# Design review: a two-helix minibinder against a Hyphomicrobiales dehydratase

The target is a dehydratase from Hyphomicrobiales, and the sequence below may be only one domain of it. Dehydratases are enzymes that remove water from their substrates.

Target sequence: MMGLFLEEFTPGQVFPLGSYTFTAENIRAYSTAFAPVGFHMNADQAEKGLFGKTAAAGFHTCSGWMSCFVASNSKARAQRADKGEALPEIGPSPGIAKVRWPRPVHAGEAISYHTRVVAARLLNSRPGWGMVTFLNEGHNPKGDVVMSFEGKVLVQARSP

The binder is a minibinder of 63 residues.

Starting design: MKKDLKQLLKFMNSMMTRMLKELKKDGSVSDKTIEKMADHFKEQLKDIAKDFGLDDIEFEMKI

Folding the sequences together gives this model.
Amino acid sequence: MMGLFLEEFTPGQVFPLGSYTFTAENIRAYSTAFAPVGFHMNADQAEKGLFGKTAAAGFHTCSGWMSCFVASNSKARAQRADKGEALPEIGPSPGIAKVRWPRPVHAGEAISYHTRVVAARLLNSRPGWGMVTFLNEGHNPKGDVVMSFEGKVLVQARSP
Amino acid sequence: MKKDLKQLLKFMNSMMTRMLKELKKDGSVSDKTIEKMADHFKEQLKDIAKDFGLDDIEFEMKI
């Protein structure tokens, strides 16, 4: 998706990003990094320990998304470049909204990430640029949403 | 050349910064947790950059 010019986006379009498997080992490693005994020894750690021992932290699912996003988009941009095709410039993200963790992620689950195009439009204030709004989701093997957020990306147009 | 990948990683840094700002603004996550998450996301971006041979890139998350 980050290898596309504005005119190449269509609302409803879906980009698979790949998957990340949450293992008992990597869930424990992540929870240990954020609740080491010497730093966070309280009643909150008892409640987090129950959640973190059987389920991944919400931010761990965001780390999985980040890994998949970078891997898939670096590949997509490399493939376009290998064909001798032009690549759009990448601008900073103007916003994120509606961060949610509707369901837990359990050890052994592979989470599949994708982005869906919600809207794409030219910017009046910046000729040659548009705004694409994406819905990012992670799904468990049953198809349930375990993580979601809306992101905005500034995208170069082919023509102003 | 790795210039293109640097742009992608800088974009990712900006997106994760926006996510942490949004969570801080709506009060759903404590300031202490926000700070720890910023450090973690920066470390993950550094690890990704290293895997692509980009050892000299720095990330900053101003929240």
């Amino acid at each position: 998706m980050m290898g596309l010019f504005l005119e190449e986006f269509t609302p409803g379009q879906v980009f698979p990003l790949g998957s990340y498997t949450f293992t008992a080992e990597n869930i424990r490693a992540y929870s240990t990094a954020f609740a080491p005994v010497g730093f966070h020894m309280n009643a909150d750690q008892a409640e987090k320990g129950l959640f973190g021992k059987t389920a991944a932290a919400g931010f761990h699912t965001c780390s999985g998304w980040m890994s998949c996003f970078v891997a898939s988009n670096s590949k997509a941009r490399a493939q376009r470049a290998d064909k001798g095709e032009a690549l759009p410039e990448i601008g900073p993200s103007p916003g994120i909204a509606k961060v949610r963790w509707p369901r837990p992620v359990h050890a052994g689950e592979a989470i599949s990430y994708h982005t869906r195009v919600v809207a794409a439009r030219l910017l009046n204030s910046r000729p040659g640029w548009g705004m694409v709004t994406f819905l990012n989701e992670g799904h468990n093997p049953k198809g349930d949403v375990v993580m979601s957020f809306e992101g905005k990306v500034l995208v170069q147009a082919r023509s102003p | 050349m790795k210039k293109d990948l640097k742009q992608l990683l800088k974009f990712m840094n900006s997106m994760m910064t926006r996510m942490l700002k949004e969570l801080k603004k709506d009060g759903s996550v404590s300031d202490k947790t926000i700070e720890k998450m910023a450090d973690h996301f920066k470390e993950q971006l550094k690890d990704i950059a290293k895997d692509f041979g980009l050892d000299d890139i720095e990330f900053e998350m101003k929240i």

The site is mostly greasy, with polar spots. Target helices supply Phe34, Phe59, Trp65, Met66, Phe69 and Val70, along with Ser63, Ser67 and Arg77. Target loops add a stretch from Leu87 to Ile96, and strands add Phe134, Phe149 and Val153. The binder covers this with two helices. Helix 1 lays Leu8, Phe11, Met12, Met15 and Met19 over the greasy surface, and helix 2 brings His40, Phe41, Gln44 and Leu45 to the target's Tyr30, Phe59, Ser63 and Met66.

Everything reported here, structures and outcomes alike, is computed; nothing has been measured at the bench. Each round tests its replacements on the working design, meaning the best one so far.

## Round 1: F11I and R18L

Both replacements are in helix 1. Phe11 packs against the target's Met2, Phe69, Ile90, Pro92, Ser93 and Val153. Arg18 lies along target residues 93 to 96, and its side chain hydrogen-bonds to the backbone of Ser93.

Introduced into the working design, the pair is predicted to produce a large loss in binding to the target, so the working design stands. Ile11 keeps only Ile90 and adds Gly91. Leu18 still touches Ser93, Gly95 and Ile96, without the hydrogen bond. Putting a greasy side chain where a charged one sat may be part of the cost, but the round cannot separate the two changes.

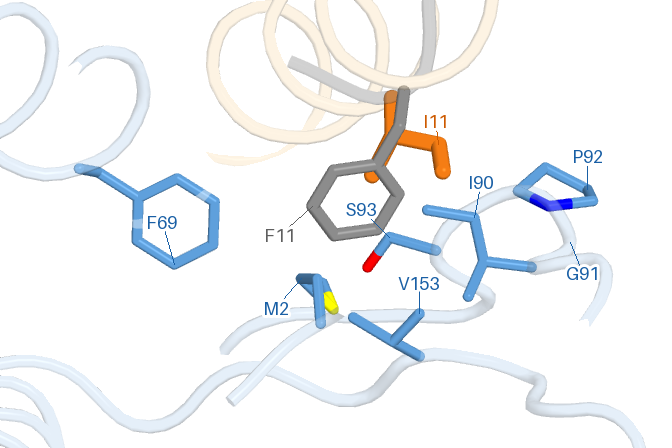
F11I in helix 1 of the binder, old side chain gray and new one orange, with the target's Met2, Phe69, Ile90, Pro92 and Val153 in blue. These views use one predicted model apiece and draw its polar contacts as dashes; the discussion ignores those that don't recur across predictions.

## Round 2: M12F and H40D

Met12, in helix 1, packs on the target's Trp65, Met66, Phe69 and Val70. His40, in helix 2, packs on the target's Tyr30 and Phe34 and hydrogen-bonds to Ser63.

Under M12F and H40D, predicted binding to the target is far worse, and neither replacement is kept. The model does not settle on a trustworthy placement for this variant, so there are no new contacts to read and no sound way to say which change does the harm.

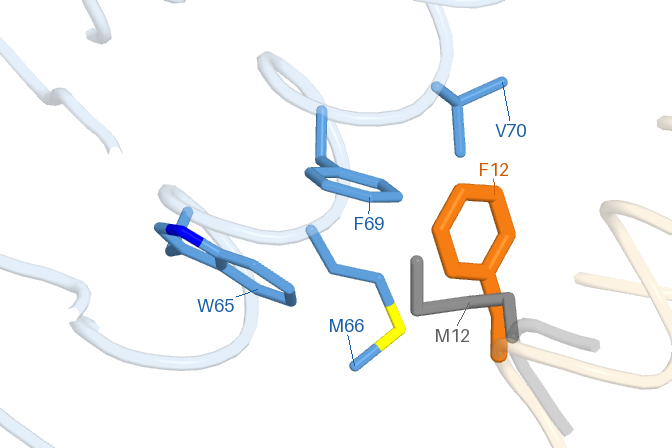
M12F in helix 1 of the binder, beside the target's Trp65, Met66, Phe69 and Val70.

## Round 3: R18F and L20I

Arg18 returns to the test with a different partner. Leu20, also in helix 1, packs on the target's Phe59.

The R18F, L20I mutant should, by prediction, bind the target far less avidly than the working design, which stays unchanged. Phe18 still packs on target residues 93 to 96 but makes no hydrogen bond, and Ile20 still touches Phe59. The contacts explain little of so large a drop. As with leucine, a greasy side chain replaces a charged one at position 18, which may matter.

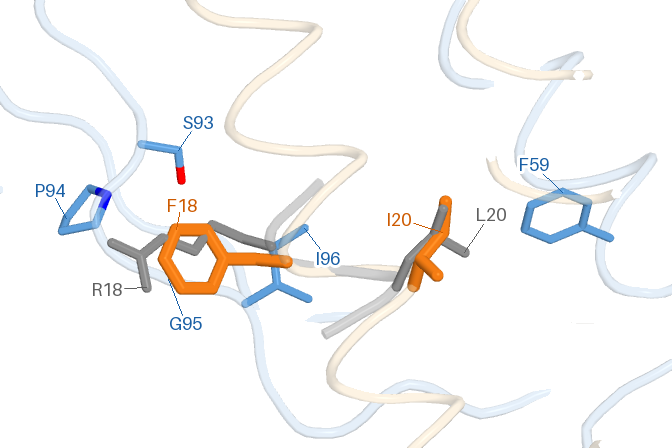
R18F and L20I in helix 1 of the binder, with the target's Phe59 and its loop residues Ser93 to Ile96.

## Round 4: H40F and L45V

Both positions are in helix 2. His40 touches the target's Tyr30, Phe34 and Ser63, as before, and Leu45 packs on Met66.

Introduced into the working design, H40F with L45V is predicted to produce a large loss in binding to the target, and the design is not updated. Phe40 keeps Tyr30 but loses Phe34 and the hydrogen bond to Ser63. Val45 hardly reaches Met66, plausibly because valine is smaller than leucine. Nearby, the binder's Met16 also lets go of Met66.

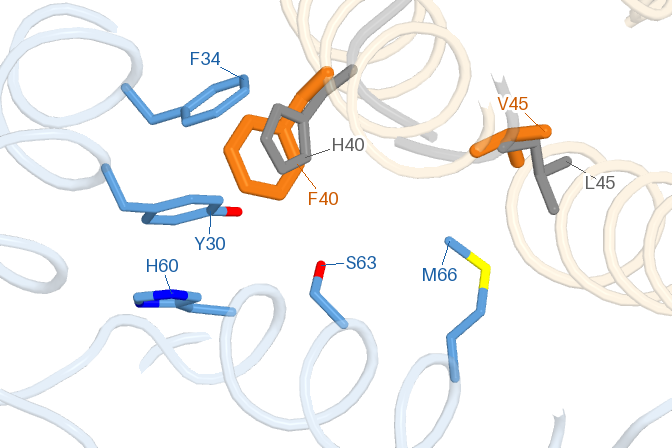
H40F and L45V in helix 2 of the binder, near the target's Tyr30, Phe34, Ser63 and Met66.

## Round 5: H40Y and L45E

The same two positions change again, with the same starting contacts: His40 on the target's Tyr30, Phe34 and Ser63, and Leu45 on Met66.

Under H40Y and L45E, predicted binding to the target is worse, and the working design stays as it is. Tyr40 keeps Tyr30 and Phe34 but not the hydrogen bond to Ser63. Glu45 has almost no contact with Met66. A charged side chain is a poor match for greasy Met66, a likely contributor, though the two changes arrive together.

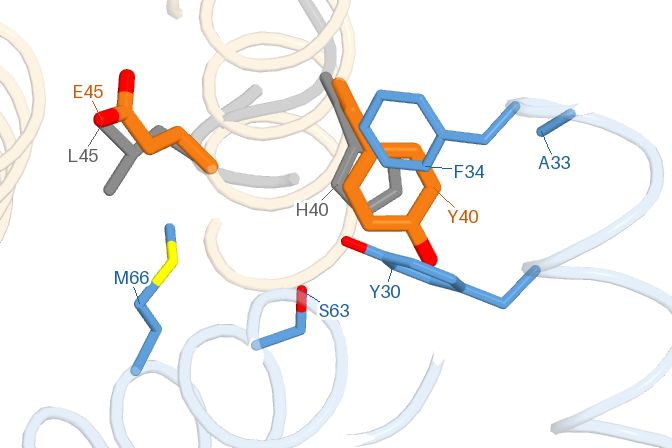
H40Y and L45E in helix 2 of the binder, near the target's Tyr30, Phe34, Ser63 and Met66.

## Round 6: F11Y and F41K

Phe11 has the broad set of contacts described in round 1. Phe41, in helix 2, packs on the target's Phe59, Cys62 and Met66.

The F11Y, F41K mutant is expected to bind the target far less avidly than the working design, so neither replacement is carried forward. Tyr11 keeps every contact of Phe11 and adds a hydrogen bond to the backbone of the target's Lys152. Lys41 gives up Cys62 and gains Ser63, including a hydrogen bond. Suspicion leans towards the lysine, whose charge now sits against Phe59 and Met66, but no variant isolates it.

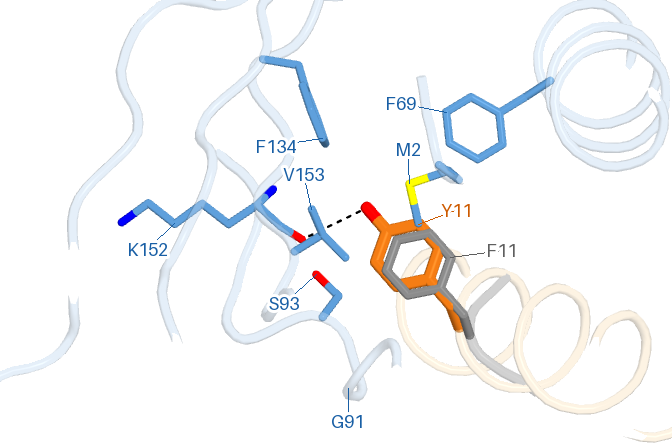
F11Y in helix 1 of the binder, with the target's Met2, Phe69, Phe134, Lys152 and Val153.

## Round 7: D4S and M37Q

Asp4, near the start of helix 1, forms a salt bridge with the target's Arg77. Met37, in helix 2, packs on the target's Phe34 and Phe59.

Introduced into the working design, D4S with M37Q is predicted to produce a gain in binding to the target, and the pair becomes part of the working design. Ser4 replaces the salt bridge with a hydrogen bond to Arg77. Gln37 hydrogen-bonds to Tyr30 and still packs on Phe59, while the binder's Gln7 and His40 pick up hydrogen bonds to Glu89 and Tyr30. Glutamine's polar group beside Tyr30 is a plausible source of the gain, but the credit belongs to the pair.

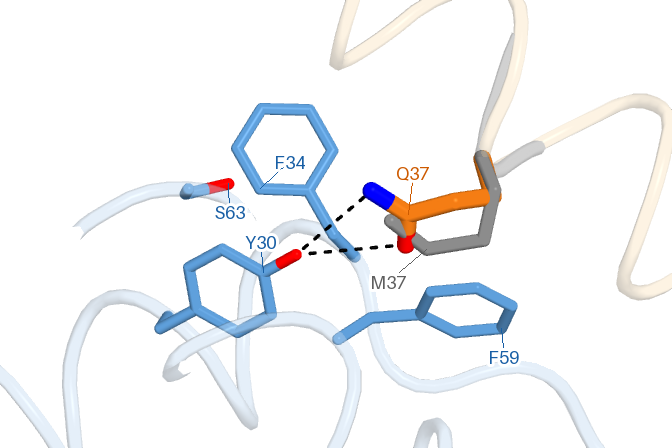
M37Q in helix 2 of the binder, with the target's Tyr30, Phe34, Phe59 and Ser63.

## Round 8: L5N and I48L

Leu5, in helix 1, packs on the target's Ser74. Ile48, in helix 2, makes only marginal contact with Met66 and Val70.

Under L5N and I48L, predicted binding to the target is better, and both replacements join the working design. Asn5 hydrogen-bonds to Ser74, and Leu48 now packs properly on Met66 and Val70. Both fits make chemical sense, polar to polar and greasy to greasy, but their shares of the gain are unknown.

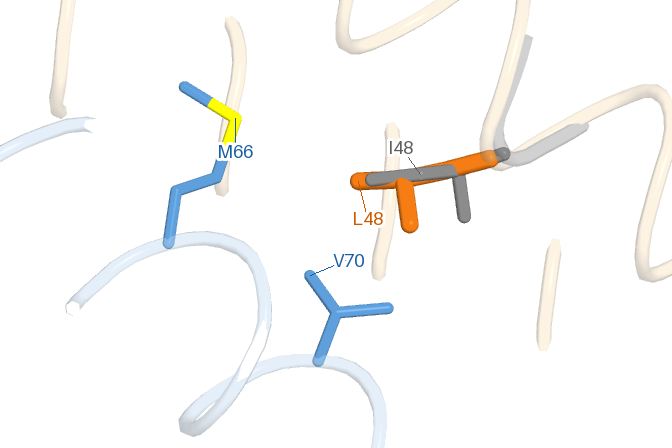
I48L in helix 2 of the binder, with the target's Met66 and Val70.

## Round 9: S14N and E22Y

Ser14, in helix 1, packs on the target's Pro92 and hydrogen-bonds to the backbone of Ser93. Glu22, further along the helix, makes slight contact with Ile96.

The S14N, E22Y mutant should, by prediction, bind the target about as the working design does, and the working design is kept. Asn14 retains the hydrogen bond but not Pro92. Tyr22 packs on Ala97 and Val99 and hydrogen-bonds to the backbone of Lys98, while the binder's Met19 loses Ile96. Gains and losses may simply offset.

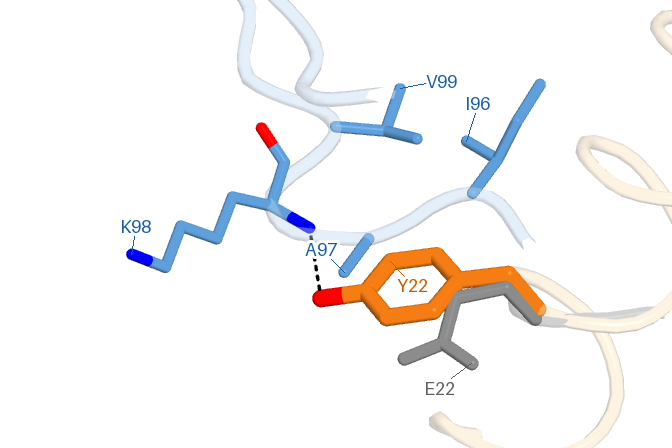
E22Y in helix 1 of the binder, with the target's Ile96, Ala97, Lys98 and Val99.

## Round 10: Q7A and L48I

Gln7, in helix 1, now hydrogen-bonds to the target's Arg77 and packs on Ile90. Leu48 packs on Met66 and Val70, and this round returns it to isoleucine.

Introduced into the working design, the pair is predicted to produce almost no net change in binding to the target, so nothing is updated. Ala7 keeps Ile90 alone, and Ile48 has only a faint contact with Val70. The lost contacts seem to count for little, which also cautions against crediting round 8 to Leu48.

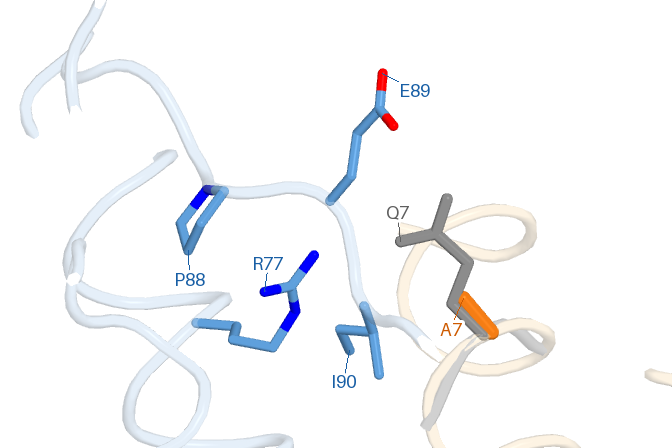
Q7A in helix 1 of the binder, with the target's Arg77, Pro88, Glu89 and Ile90.

## Round 11: L20Y and L45H

Leu20 packs on the target's Phe59, and Leu45 packs on Met66.

Under L20Y and L45H, predicted binding to the target is far worse, and the working design remains. Both new side chains keep their partners. The visible damage is elsewhere: the binder's Met16 loses Trp65 and Met66, and Met12 loses Val70. Bulkier or more polar side chains may disturb the greasy packing, but the contacts do not show which one is responsible.

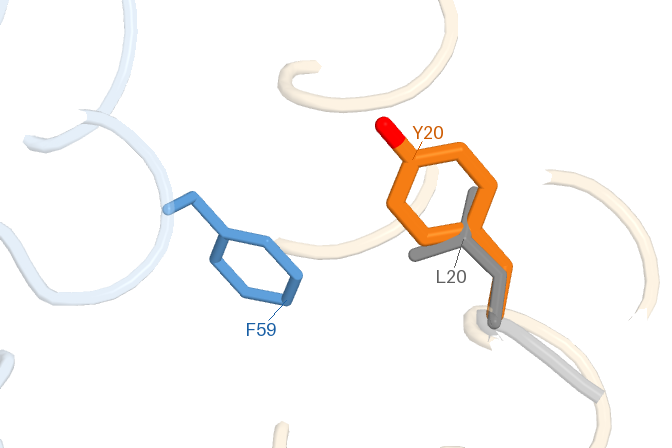
L20Y in helix 1 of the binder, against the target's Phe59.

## Round 12: F11V and L23E

Phe11 still has its six target contacts. Leu23, near the end of helix 1, packs on the target's Phe59, Val99 and Trp101.

The F11V, L23E mutant is expected to bind the target about as well as the working design, which is retained. Val11 holds only Ile90 and Val153. Glu23 keeps Phe59 and Trp101 and forms a salt bridge with Lys98, a pairing of opposite charges that may offset what is lost.

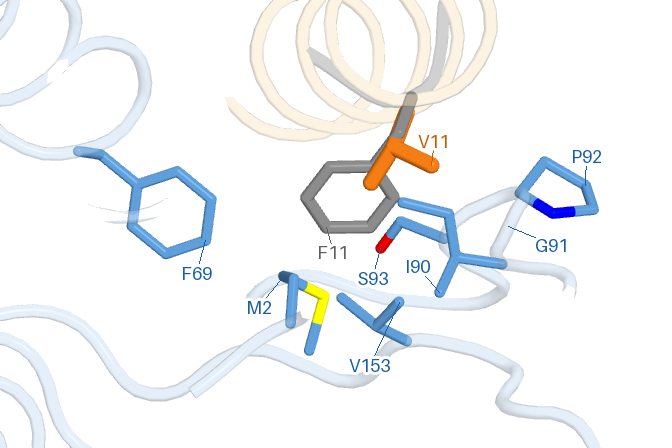
F11V in helix 1 of the binder, with the target's Met2, Phe69, Ile90, Pro92 and Val153.

## Round 13: F11R and V29I

Phe11 changes once more. Val29, in the loop between the helices, packs on the target's Phe59.

Introduced into the working design, F11R with V29I is predicted to leave binding to the target about the same, and neither is adopted. Arg11 packs on Ile90, Gly91 and Pro92 and hydrogen-bonds to the backbone of Ile90. Ile29 touches Phe39 as well as Phe59. The binder's Ser14 loses its contacts. Position 11 seems to accept quite different side chains, perhaps because arginine can offer both greasy length and a polar end.

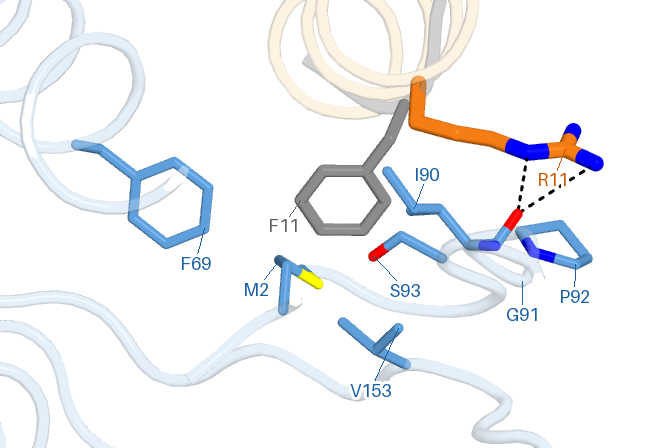
F11R in helix 1 of the binder, with the target's Met2, Phe69, Ile90, Gly91 and Pro92.

## Round 14: M12A and M15F

Met12 packs on the target's Trp65, Met66, Phe69 and Val70. Met15, also in helix 1, packs on Trp65, Ser93, Ile96, Phe134 and Phe149.

Under M12A and M15F, predicted binding to the target is about the same, and the working design carries on. Ala12 touches only Met66. Phe15 gives up Phe134, gains Gly151 and keeps the rest. Phenylalanine remains greasy and may help cover for the small alanine, but that is a guess.

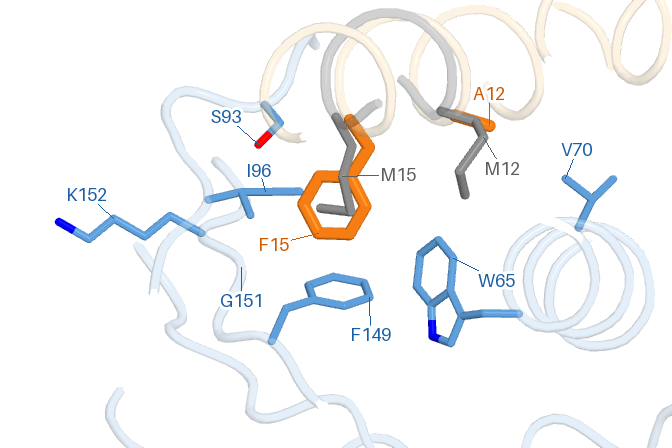
M15F and M12A in helix 1 of the binder, with the target's Trp65, Val70, Ile96, Phe149 and Gly151.

## Round 15: Q44N and L45F

Gln44, in helix 2, packs on the target's Ser63 and Met66 and hydrogen-bonds to Ser63, to its backbone and to Ser67. Leu45 packs on Met66.

The Q44N, L45F mutant should, by prediction, bind the target less avidly than the working design, so both are dropped. Asn44 retains a hydrogen bond to Ser63 and the Met66 contact but loses Ser67, as might be expected of a shorter side chain. Phe45 still packs on Met66, so that contact alone does not secure the result.

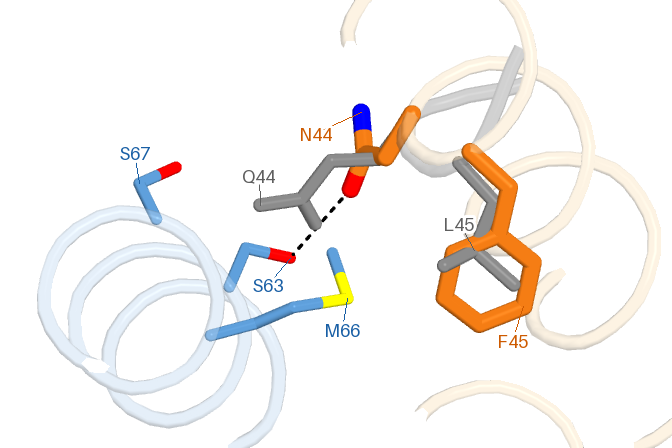
Q44N and L45F in helix 2 of the binder, with the target's Ser63, Met66 and Ser67.

## Round 16: Q7N and R18Q

Gln7 hydrogen-bonds to the target's Arg77 and packs on Ile90. Arg18 packs on Pro94, Gly95 and Ile96 and hydrogen-bonds to the backbone of Ser93.

Introduced into the working design, Q7N with R18Q is predicted to produce little or no net change in binding to the target, and the design is left alone. Asn7 turns to the backbone of Ile90 for its hydrogen bond. Gln18 packs along residues 93 to 96 without one. Position 18 appears able to lose its charge while it remains polar.

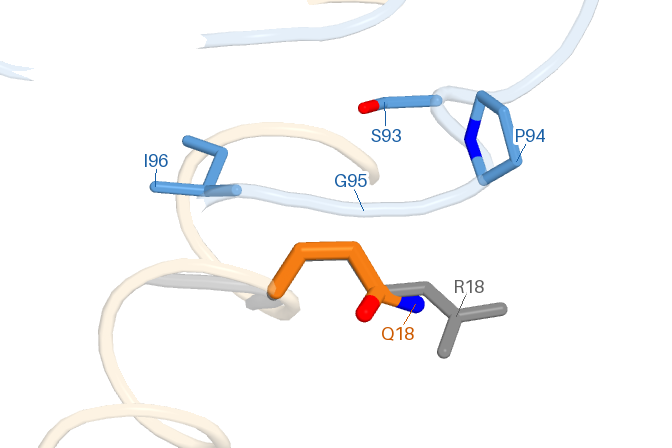
R18Q in helix 1 of the binder, along the target's Ser93, Pro94, Gly95 and Ile96.

## Round 17: E22V and H40Y

Glu22 has slight contact with the target's Ile96. His40 packs on Tyr30 and Phe34 in the present working design.

Under E22V and H40Y, predicted binding to the target is about the same, and neither replacement is taken up. Val22 is as marginal as Glu22. Tyr40 keeps Tyr30 but loses Phe34. Both residues are aromatic, which may be why the swap is tolerated. It also makes L45E the likelier problem in round 5, although the background differs.

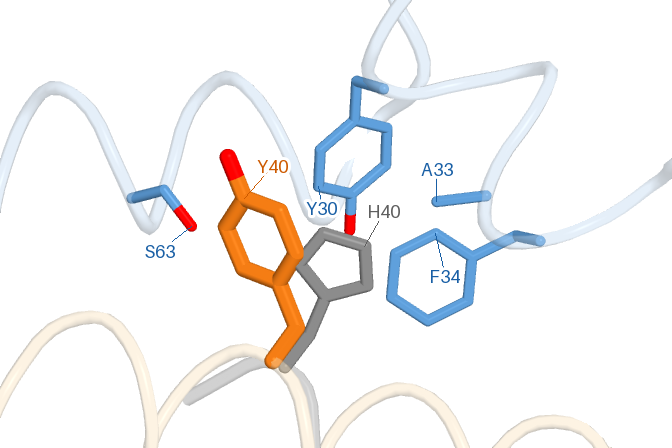
H40Y in helix 2 of the binder, with the target's Tyr30, Ala33, Phe34 and Ser63.

## Round 18: Q37I and Q44D

Gln37 hydrogen-bonds to the target's Tyr30 and packs on Phe34 and Phe59. Gln44 has the Ser63, Ser67 and Met66 contacts listed in round 15.

The Q37I, Q44D mutant is expected to bind the target less avidly than the working design, which stays in place. Ile37 keeps both phenylalanines but cannot hydrogen-bond to Tyr30. Asp44 keeps one hydrogen bond to Ser63 and loses Ser67. Fewer polar contacts at both positions may account for the drop, in shares unknown.

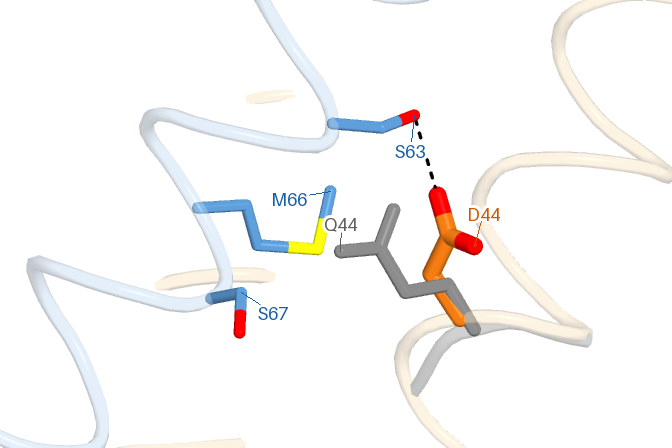
Q44D in helix 2 of the binder, with the target's Ser63, Met66 and Ser67.

## Round 19: R18E and M19L

Arg18 has the loop contacts given in round 16. Met19, beside it, packs on the target's Cys62, Ile96 and Phe149.

Introduced into the working design, R18E with M19L is predicted to leave binding to the target about the same, and the working design is unchanged. Glu18 still packs on Pro94, Gly95 and Ile96 without the hydrogen bond, and Leu19 loses only Cys62. Leucine is greasy like methionine, which fits the small effect.

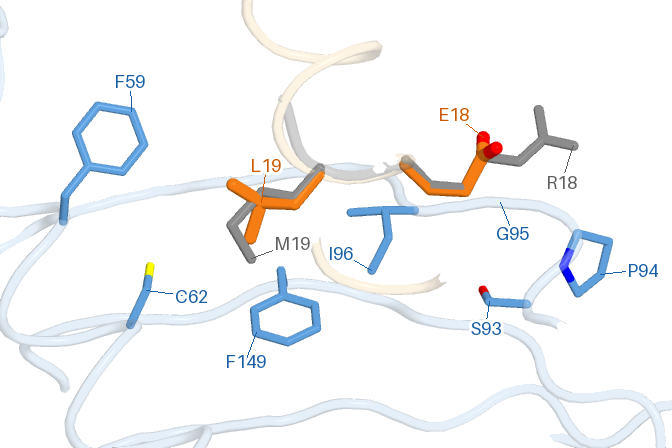
R18E and M19L in helix 1 of the binder, with the target's Cys62, Pro94, Gly95, Ile96 and Phe149.

## The design that stands at the end

The overall best is the design from round 8, which carries D4S, L5N, M37Q and I48L. It is predicted to bind far better than the starting design, and its modelled interface is confident.

Final design: MKKSNKQLLKFMNSMMTRMLKELKKDGSVSDKTIEKQADHFKEQLKDLAKDFGLDDIEFEMKI

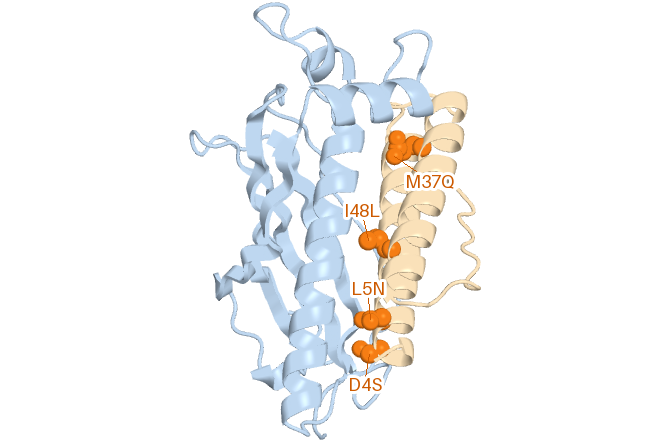
The whole final complex, target pale blue and binder pale orange, with the side chains that differ from the start shown as orange spheres.

## What this target wants from a binder

The predictions favor a greasy core with polar side chains placed around it. In helix 2, leucine at 45 looks most worth keeping: valine, glutamate, histidine and phenylalanine all appear in losing rounds, though never alone. Leucine at 20, facing the target's Phe59, deserves similar care, since isoleucine and tyrosine both come with large losses. Phenylalanine at 41 is best left greasy, because its one test, lysine, falls in a losing round.

Glutamine suits position 44, where it reaches Ser63 and Ser67; asparagine and aspartate both accompany losses. Glutamine at 37, beside Tyr30, arrives with a gain, and isoleucine there with a loss. Serine at 4 and asparagine at 5, facing Arg77 and Ser74, also belong to winning pairs. Leucine at 48 does too, but its own value is doubtful.

Other positions are more forgiving. Position 18 tolerates glutamine and glutamate, while leucine and phenylalanine appear only in losing rounds, so a polar side chain is the safer choice. Position 11 accepts valine or arginine, and positions 7, 14, 19, 22, 23 and 29 take the changes tried with little effect. At 40, tyrosine can pass, whereas aspartate and phenylalanine come with large losses.

What to avoid, on these predictions, is charge against Phe59 and Met66, greasy side chains at 18, and shortened or charged versions of Gln44. Since the replacements are tested in pairs, single changes at 20, 41, 44 and 45 would teach the most next.